# Mutating a minibinder against a Rotaria LAGLIDADG homing endonuclease

The target is a LAGLIDADG homing endonuclease from Rotaria.

Target sequence: MPPFSNRSSSVRYLDLRGFNHFGHCQYYNDQQCSSLIRSPLGNQCEFLVIEVEKRTNIIDLVNKMNNLRSLNVRCRDRNKNDNELIKWLQTRLPSTCSFAKDSKFSNDIRLWIR

Starting binder: DKKKELDLDAPVNLAGGKVVVTIKVSDDGLTVDVTDGVTATVTVEEEKDDYVTYKVSFTYNNDSFSLRVRAISRKQ

Here is the predicted structure of the unmutated complex.
């Protein structure tokens, strides 16, 4: 049996971070997040690395991507303070979500959802 | 048809977010469809017993962009 035959929906890890030639992040907007959420690949995705424009995009990804287990996200809308964003998310996401920030030089937030 | 090929819009923010790239997964691996003016290269970045990681590199004019897709084999 080929390695992927029983896993026709085998893409479970999706890293959508993009950089232009200056190294600037490419943030997903509301429509792009909605398109990902409704897509077959997005629906089966368990591990997502993405950059988004708004903190509400994070809520939508976590709540609507039913197979999502882990999210590494950079959010443009962090109001200068990643700790404030994490607190904002904690009050709006299930209490079973765990949060981490990698380092003081990283703007990424890691969530463990299930 | 014994197997469904999964086509999806994996929106990739090129040219100010106006370019959409479609990622396709099949038994033969991973391919991408791109809009006019976009060049894409798919390479195997990592290959393990349980998974293959593909790196997809895009160019549009002077801009470049990359993303990773991991295909995970699940044993029965």
């Amino acid at each position: 049996m080929p390695p992927f035959s029983n896993r026709s929906s085998s893409v479970r890890y999706l890293d959508l971070r993009g950089f232009n030639h200056f190294g600037h992040c490419q943030y997903y907007n509301d429509q792009q997040c909605s398109s990902l959420i409704r897509s077959p690949l997005g629906n089966q995705c368990e591990f997502l690395v993405i950059e988004v424009e708004k903190r509400t995009n994070i809520i939508d990804l976590v709540n609507k991507m039913n197979n999502l287990r882990s999210l590494n996200v950079r959010c443009r809308d962090r109001n200068k303070n990643d700790n404030e964003l994490i607190k904002w998310l904690q009050t709006r996401l299930p209490s079973t979500c765990s949060f981490a920030k990698d380092s003081k030089f990283s703007n990424d937030i890691r969530l463990w959802i299930r | 048809d014994k197997k469904k090929e999964l086509d999806l819009d994996a929106p990739v923010n090129l040219a100010g977010g106006k370019v959409v790239v479609t990622i396709k997964v099949s038994d033969d691996g991973l391919t991408v469809d791109v809009t006019d003016g976009v060049t894409a290269t798919v390479t195997v970045e990592e290959e393990k017993d349980d998974y293959v990681t593909y790196k997809v590199s895009f160019t549009y004019n002077n801009d470049s962009f990359s993303l990773r897709v991991r295909a995970i084999s699940r044993k029965q």

All structures and effects here come from computer prediction, and none has been confirmed by experiment.

## 1. R68Y

Computed for R68Y: weaker binding to the target. Binder Arg68, on strand 6, rests against target Asp15 and shares a backbone hydrogen bond with it. With tyrosine, no reliable complex emerges. A rigid ring may fit poorly here, and the starting binder remains the working design.

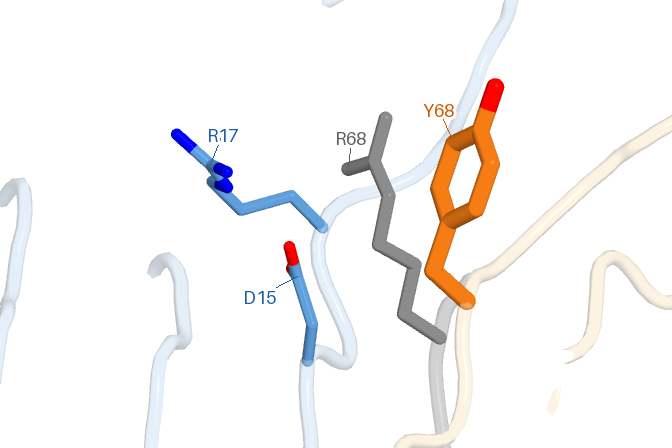
R68Y beside target Asp15 and Arg17, with the old side chain gray, the new one orange and target residues blue. In every panel, a dashed line is a polar contact in that particular model; a bond that most other predictions lack is treated as absent in the text.

## 2. D27M, N62Y and Q76N

Modelling D27M, N62Y and Q76N suggests poorer binding. All lie in binder loops: Asp27 has no steady partner, while Asn62 and Gln76 graze target His21 and Asn6, respectively. The mutant cannot be placed with confidence, which such light contacts do not explain.

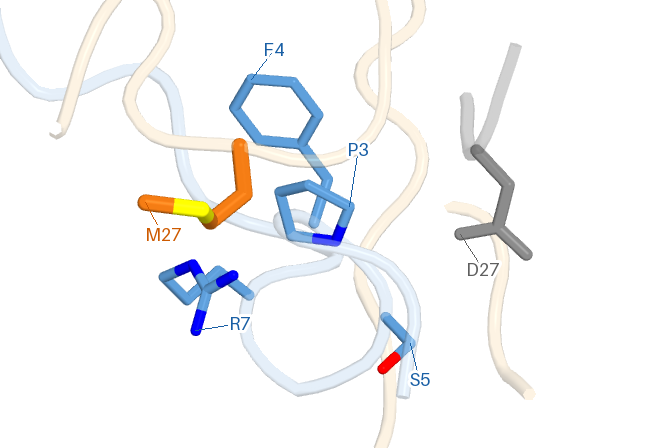
D27M overlaid on the earlier pose, near target Pro3, Phe4, Ser5 and Arg7.

## 3. F65L, V69E and A71P

Under F65L, V69E and A71P, predicted binding is worse. Along binder strand 6, Phe65 lies against target Gly18 and Gln26, Val69 meets target Val11, and Ala71 brushes target Ser10 and Val11. The mutant's placement is uncertain. Removing a ring, putting charge beside valine or interrupting a strand with proline could each be responsible.

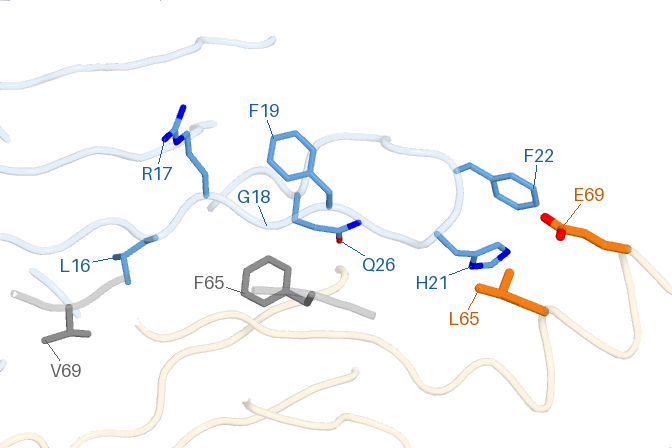
F65L and V69E overlaid on the earlier pose, with target residues including Gly18 and Gln26.

## 4. P11L, V52W and S73Q

Here P11L, V52W and S73Q are examined. Predicted binding is diminished. Binder Pro11 sits against target Tyr28 and Gln32, Val52 meets target Phe4, and Ser73 hydrogen-bonds to target Arg7. Every replacement is larger, so crowding may be why no dependable complex forms.

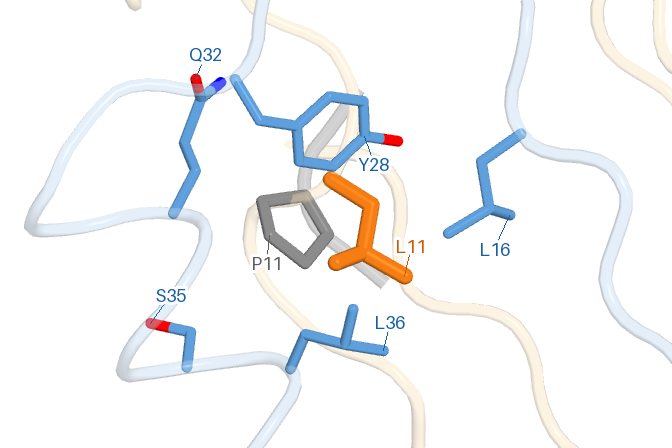
P11L with target Leu16, Tyr28, Gln32, Ser35 and Leu36.

## 5. D9N

Computed for D9N: essentially unaltered binding. Binder Asp9, on strand 1, skims target Ser35 and Ser39, whereas asparagine has no steady partner. Binder Gln76 gains a hydrogen bond to target Ser8 as binder Pro11 leaves target Tyr28, perhaps an even trade. The mutation is not kept.

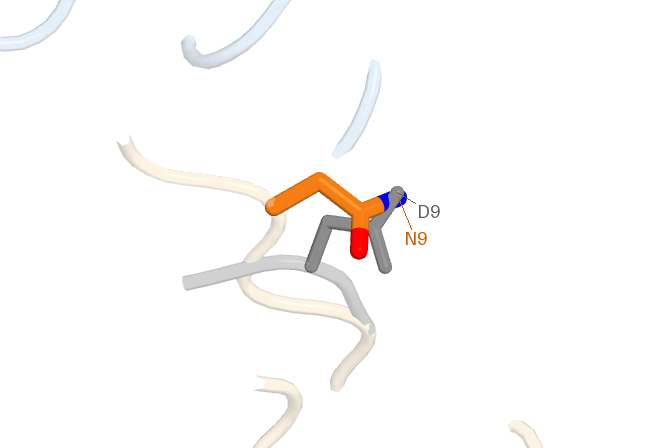
D9N with the old binder overlaid on the new pose and no target residue near enough to draw.

## 6. K3Q, N13D and Q76L

Modelling K3Q, N13D and Q76L suggests poorer binding. Among these binder loop residues, Lys3 has no stable contact, Asn13 leans on target Gln26, and Gln76 grazes target Asn6. The mutant finds no convincing pose. New charge beside target Gln26 is one possible cause.

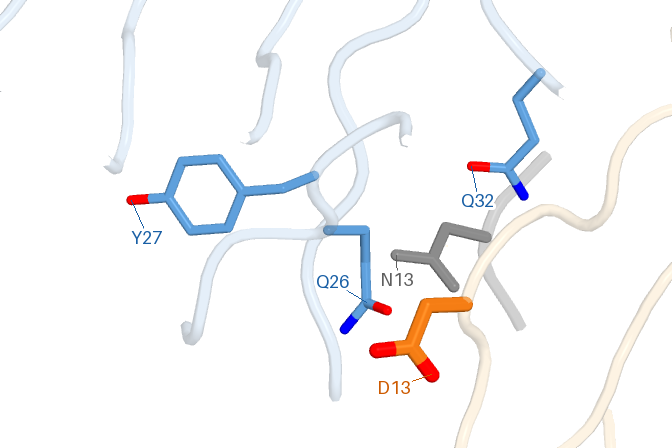
N13D overlaid on the earlier pose, near target Gln26, Tyr27 and Gln32.

## 7. L8D and P11M

Under L8D and P11M, binding is expected to be worse. Binder Leu8 contacts target Leu41, and Pro11 contacts target Tyr28 and Gln32. The mutant complex is poorly defined. Aspartate is an unlikely partner for leucine, though its effect cannot be separated from losing the proline.

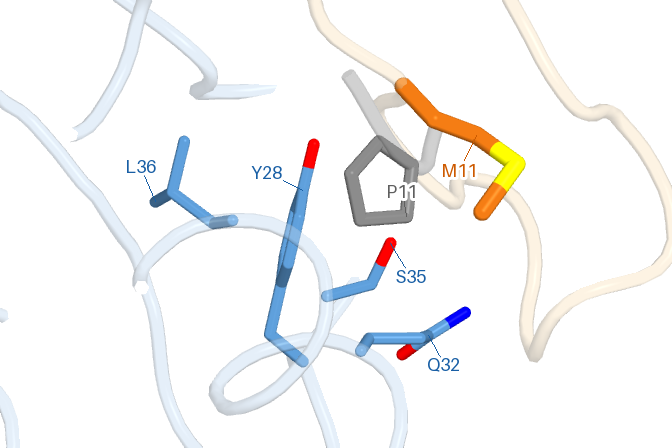
P11M overlaid on the earlier pose, near target Tyr28, Gln32, Ser35 and Leu36.

## 8. P11E and S66T

Here P11E and S66T are examined. They diminish predicted binding and leave the pose uncertain. Binder Ser66 only brushes target Arg17 and Gly18, while Pro11 has firmer contact with target Tyr28 and Gln32. Proline may hold its loop in a useful shape, but it has not been replaced alone.

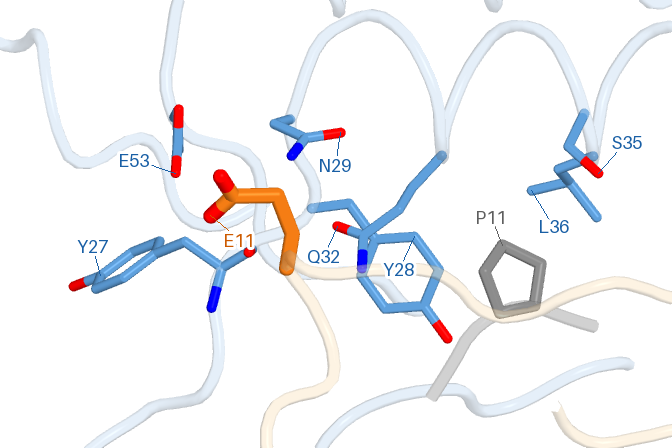
P11E overlaid on the earlier pose, with target residues including Tyr28 and Gln32.

## 9. Y54M and L67V

Computed for Y54M and L67V: weaker binding. Binder Tyr54, on strand 5, has no steady target contact, and Leu67 just reaches target Asp15 and Arg17. These contacts do not explain why the mutant lacks a reliable pose.

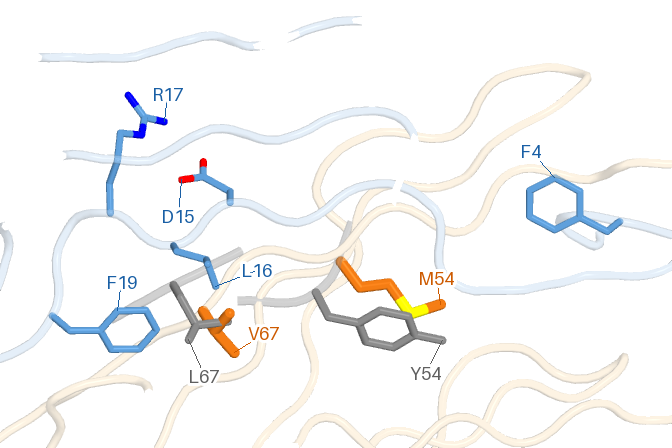
L67V and Y54M with target Phe4, Asp15, Leu16, Arg17 and Phe19.

## 10. P11L, D63Q and R70K

Modelling P11L, D63Q and R70K suggests poorer binding, with no clear placement. Binder Arg70 lies against target Tyr13 and pairs with its backbone, while Asp63 grazes target Asn20. Lysine could preserve backbone pairing, so losing binder Pro11 is again a suspect. The working design is still the starting binder.

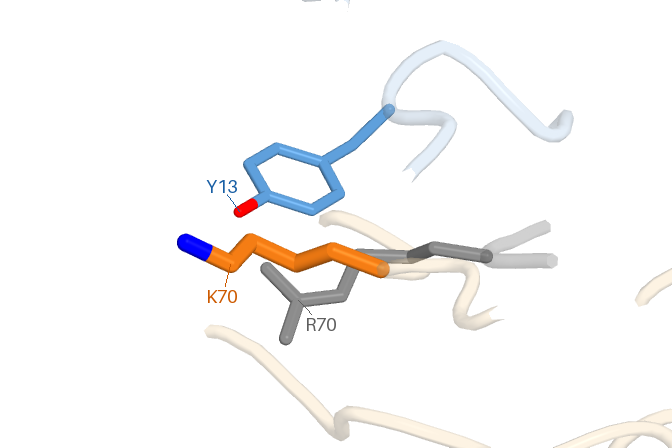
R70K beside target Tyr13.

## 11. K4D and A10L

Under K4D and A10L, predicted binding is better. Binder position 4 trades light contact with target Ser8 for light contact with target Ser9, Leu41 and Gln44. Where binder Ala10 skimmed target Tyr28, Leu10 makes a backbone hydrogen bond to target Gln32.

The pose shifts: binder Glu5 pairs with the backbone of target Leu41, Leu6 meets target Leu14, and Asp7 hydrogen-bonds to target Ser35. Binder Leu8 and Pro11 release target Leu41 and Gln32, respectively. The gain plausibly comes from reseating strand 1, though neither mutation is isolated. Both enter the working design.

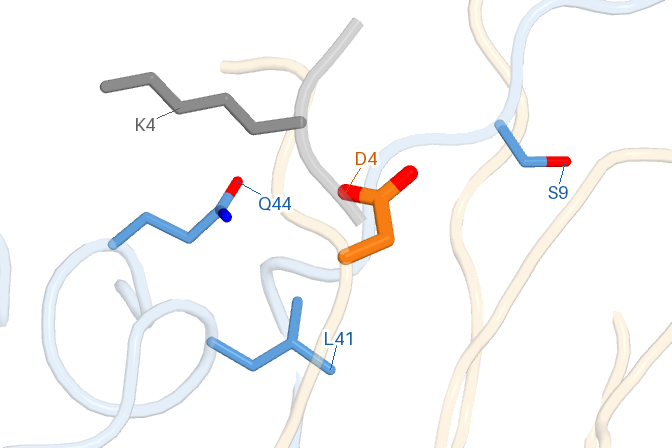
K4D near target Ser9, Leu41 and Gln44, with the old binder overlaid on the new pose.

## 12. E5V, L67V and R68I

Here E5V, L67V and R68I are examined. Predicted binding is enhanced. Binder Val5 keeps the backbone bond to target Leu41, and Val67 settles against target Leu16, which leucine only brushed. Binder Ile68 retains its backbone bond to target Asp15 and adds packing against target Tyr13, Asp15 and Phe19. Binder Ser66 now pairs with target Gly18, while hydrogen bonds to target Ser35 rearrange.

Valine and isoleucine branch close to the backbone and favor strands, which may steady the pairing. All three mutations are kept, including L67V, which was part of a losing combination in mutant 9.

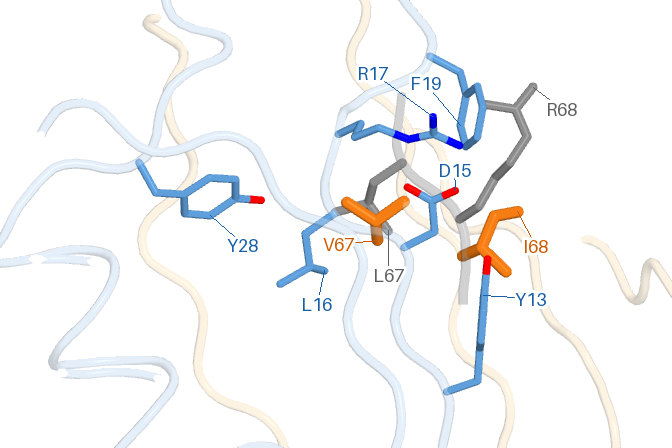
R68I and L67V with target residues including Tyr13, Asp15, Leu16 and Phe19.

## 13. S66Y and R70M

Computed for S66Y and R70M: weaker binding. Binder Tyr66 keeps the backbone bond to target Gly18 but packs there instead of on target Phe19. Binder Met70 holds target Tyr13 and adds a backbone bond to target Arg12. Despite gains near the binder's C-terminus, its Asp9, Phe65 and Ile68 lose contacts with target Ser35, Arg17 and Tyr13, respectively. Those losses may dominate, and neither mutation is kept.

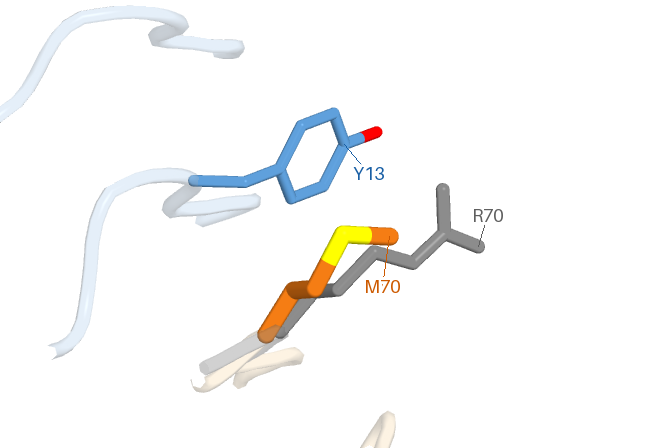
R70M beside target Tyr13, with the old binder overlaid on the new pose.

## 14. V25A

Modelling V25A suggests better binding. On strand 2, binder Val25 touches target Leu41, whereas Ala25 lies against target Ser9 and Ser10. Binder Ile23 takes over at target Leu41, Ser73 hydrogen-bonds to target Arg7, and Arg74 pairs with target Ser8. Some contacts go, including binder Ile68 on target Tyr13. The smaller side chain may let the chains sit closer, and V25A joins the working design.

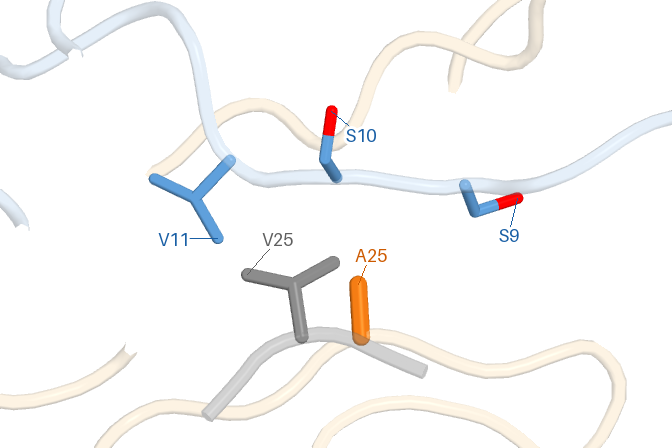
V25A near target Ser9, Ser10 and Val11, with the old binder overlaid on the new pose.

## 15. L6A

Under L6A, predicted binding is worse. Binder Leu6 bridges target Leu14 and Leu41, but alanine meets target Pro40 and Leu41 in a shifted pose. The backbone bond to target Leu41 passes from binder Val5 to Asp7, and binder Leu10 loses its bond to target Gln32. Leucine's reach probably holds strand 1 in register, and it stays.

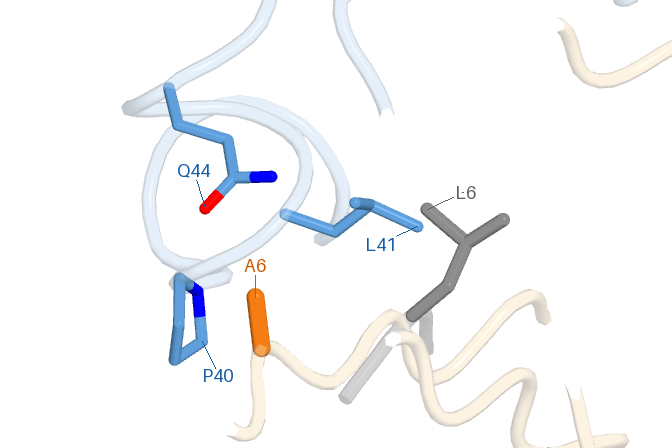
L6A near target Pro40, Leu41 and Gln44, with the old binder overlaid on the new pose.

## 16. F65L and I68Y

Here F65L and I68Y are examined. Predicted binding is greatly diminished. Binder Leu65 still touches target Gly18 but loses Gln26, while binder Tyr68 keeps target Asp15 and adds Phe19. Farther away, binder Val5, Leu6 and Leu10 lose their respective contacts with target Leu41, Leu14 and Gln32. Changed shapes on strand 6 may unsettle the wider interface, and either mutation could be the cause.

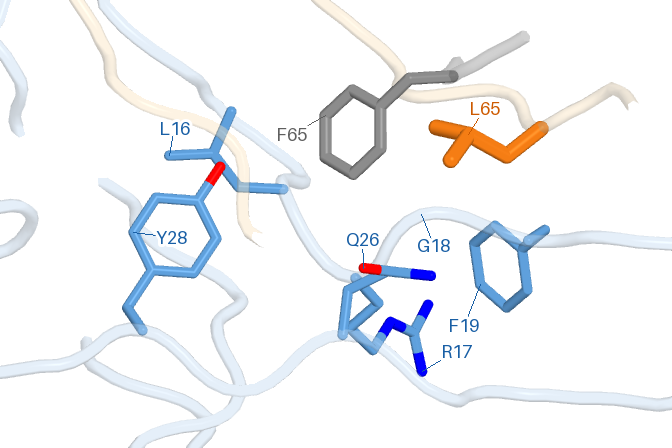
F65L with target residues including Gly18, Phe19 and Gln26.

## 17. Q76N

Computed for Q76N: weaker binding. The binder's terminal Gln76 pairs with the backbone of target Asn6, hydrogen-bonds to target Ser8 and rests against both. Asparagine keeps those bonds and adds another to Asn6, but no longer packs against Ser8. Its shorter reach may matter, though the contacts give no clear explanation. Glutamine stays.

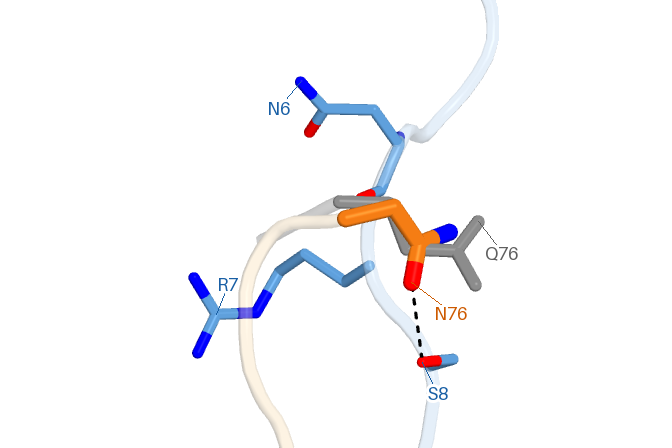
Q76N beside target Asn6, Arg7 and Ser8.

## 18. I68Y

Modelling I68Y alone suggests far poorer binding. Binder Tyr68 retains the backbone bond to target Asp15, but its packing moves from that residue to target Phe19. Binder Ile23 loses target Leu41, and Ala25 loses target Ser9 and Ser10. As in mutants 1 and 16, the ring appears to disturb how the binder sits. Tyrosine is enough for a large loss, so the cost of F65L remains unknown.

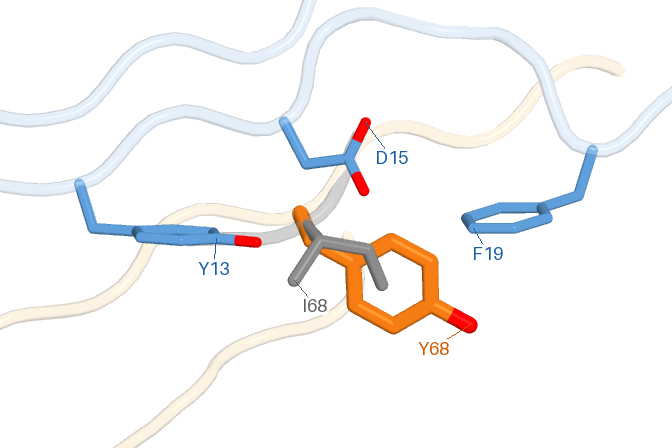
I68Y beside target Tyr13, Asp15 and Phe19.

## 19. L6A, D7I and R74P

Under L6A, D7I and R74P, predicted binding is far worse. The pose shifts, binder Ala6 loses target Leu14, and Ile7 exchanges bonds to target Ser35 and Ser39 for pairing with target Leu41. Binder Pro74 merely grazes target Arg12, giving up arginine's backbone bond to target Ser8 and salt bridge to target Glu46. Proline has neither an amide hydrogen nor a charge, which may compound the cost of L6A.

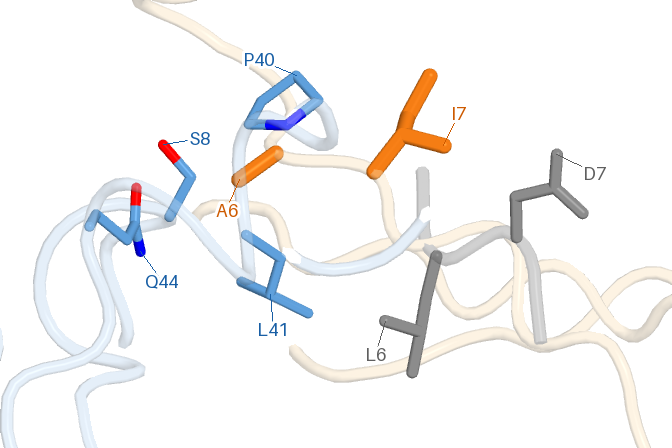
L6A and D7I near target Ser8, Pro40, Leu41 and Gln44, with the old binder overlaid on the new pose.

## The final design and what the target favors

The best design is mutant 14, carrying K4D, E5V, A10L, V25A, L67V and R68I. It is predicted to bind far better than the start, with a confidently modelled interface.

Final binder: DKKDVLDLDLPVNLAGGKVVVTIKASDDGLTVDVTDGVTATVTVEEEKDDYVTYKVSFTYNNDSFSVIVRAISRKQ

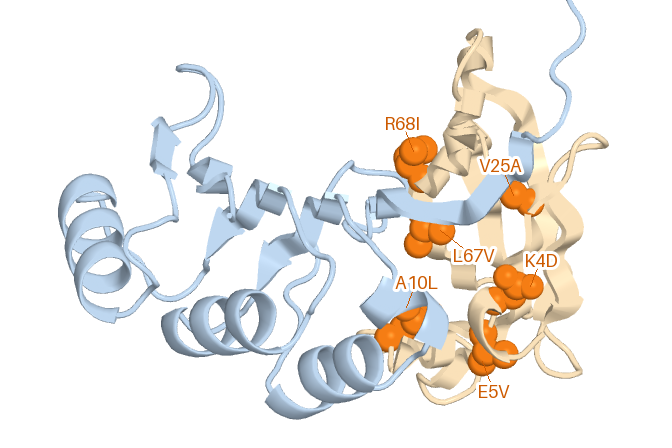
The whole final complex, with the target pale blue, the binder pale orange and side chains that differ from the start as orange spheres.

The predictions favor a binder that pairs backbone to backbone along the target's Asn6 to Gly18 stretch, through binder positions 66, 68, 70, 72, 74 and 76. Branched hydrophobic side chains suit this strand: binder Val67 meets target Leu16, Ile68 meets target Asp15, Val69 meets target Val11, and Ile72 meets target Arg12 and Phe47. Its end is polar, with binder Ser73, Arg74 and Gln76 engaging target Arg7, Glu46 and Ser8, respectively.

They also favor a second grip around strand 1, with binder Val5 paired to target Leu41, a full-sized Leu6 reaching target Leu14, and backbone bonds from binder Asp7 and Leu10 to target Ser35 and Gln32. Binder position 25 does better with alanine than valine.

The clearest changes to avoid in the binder, on these predictions, are tyrosine at 68, alanine at 6 and asparagine at 76. Replacing Pro11 or Phe65, or putting proline into strand 6, also looks unfavorable, although that evidence comes only from combined mutations.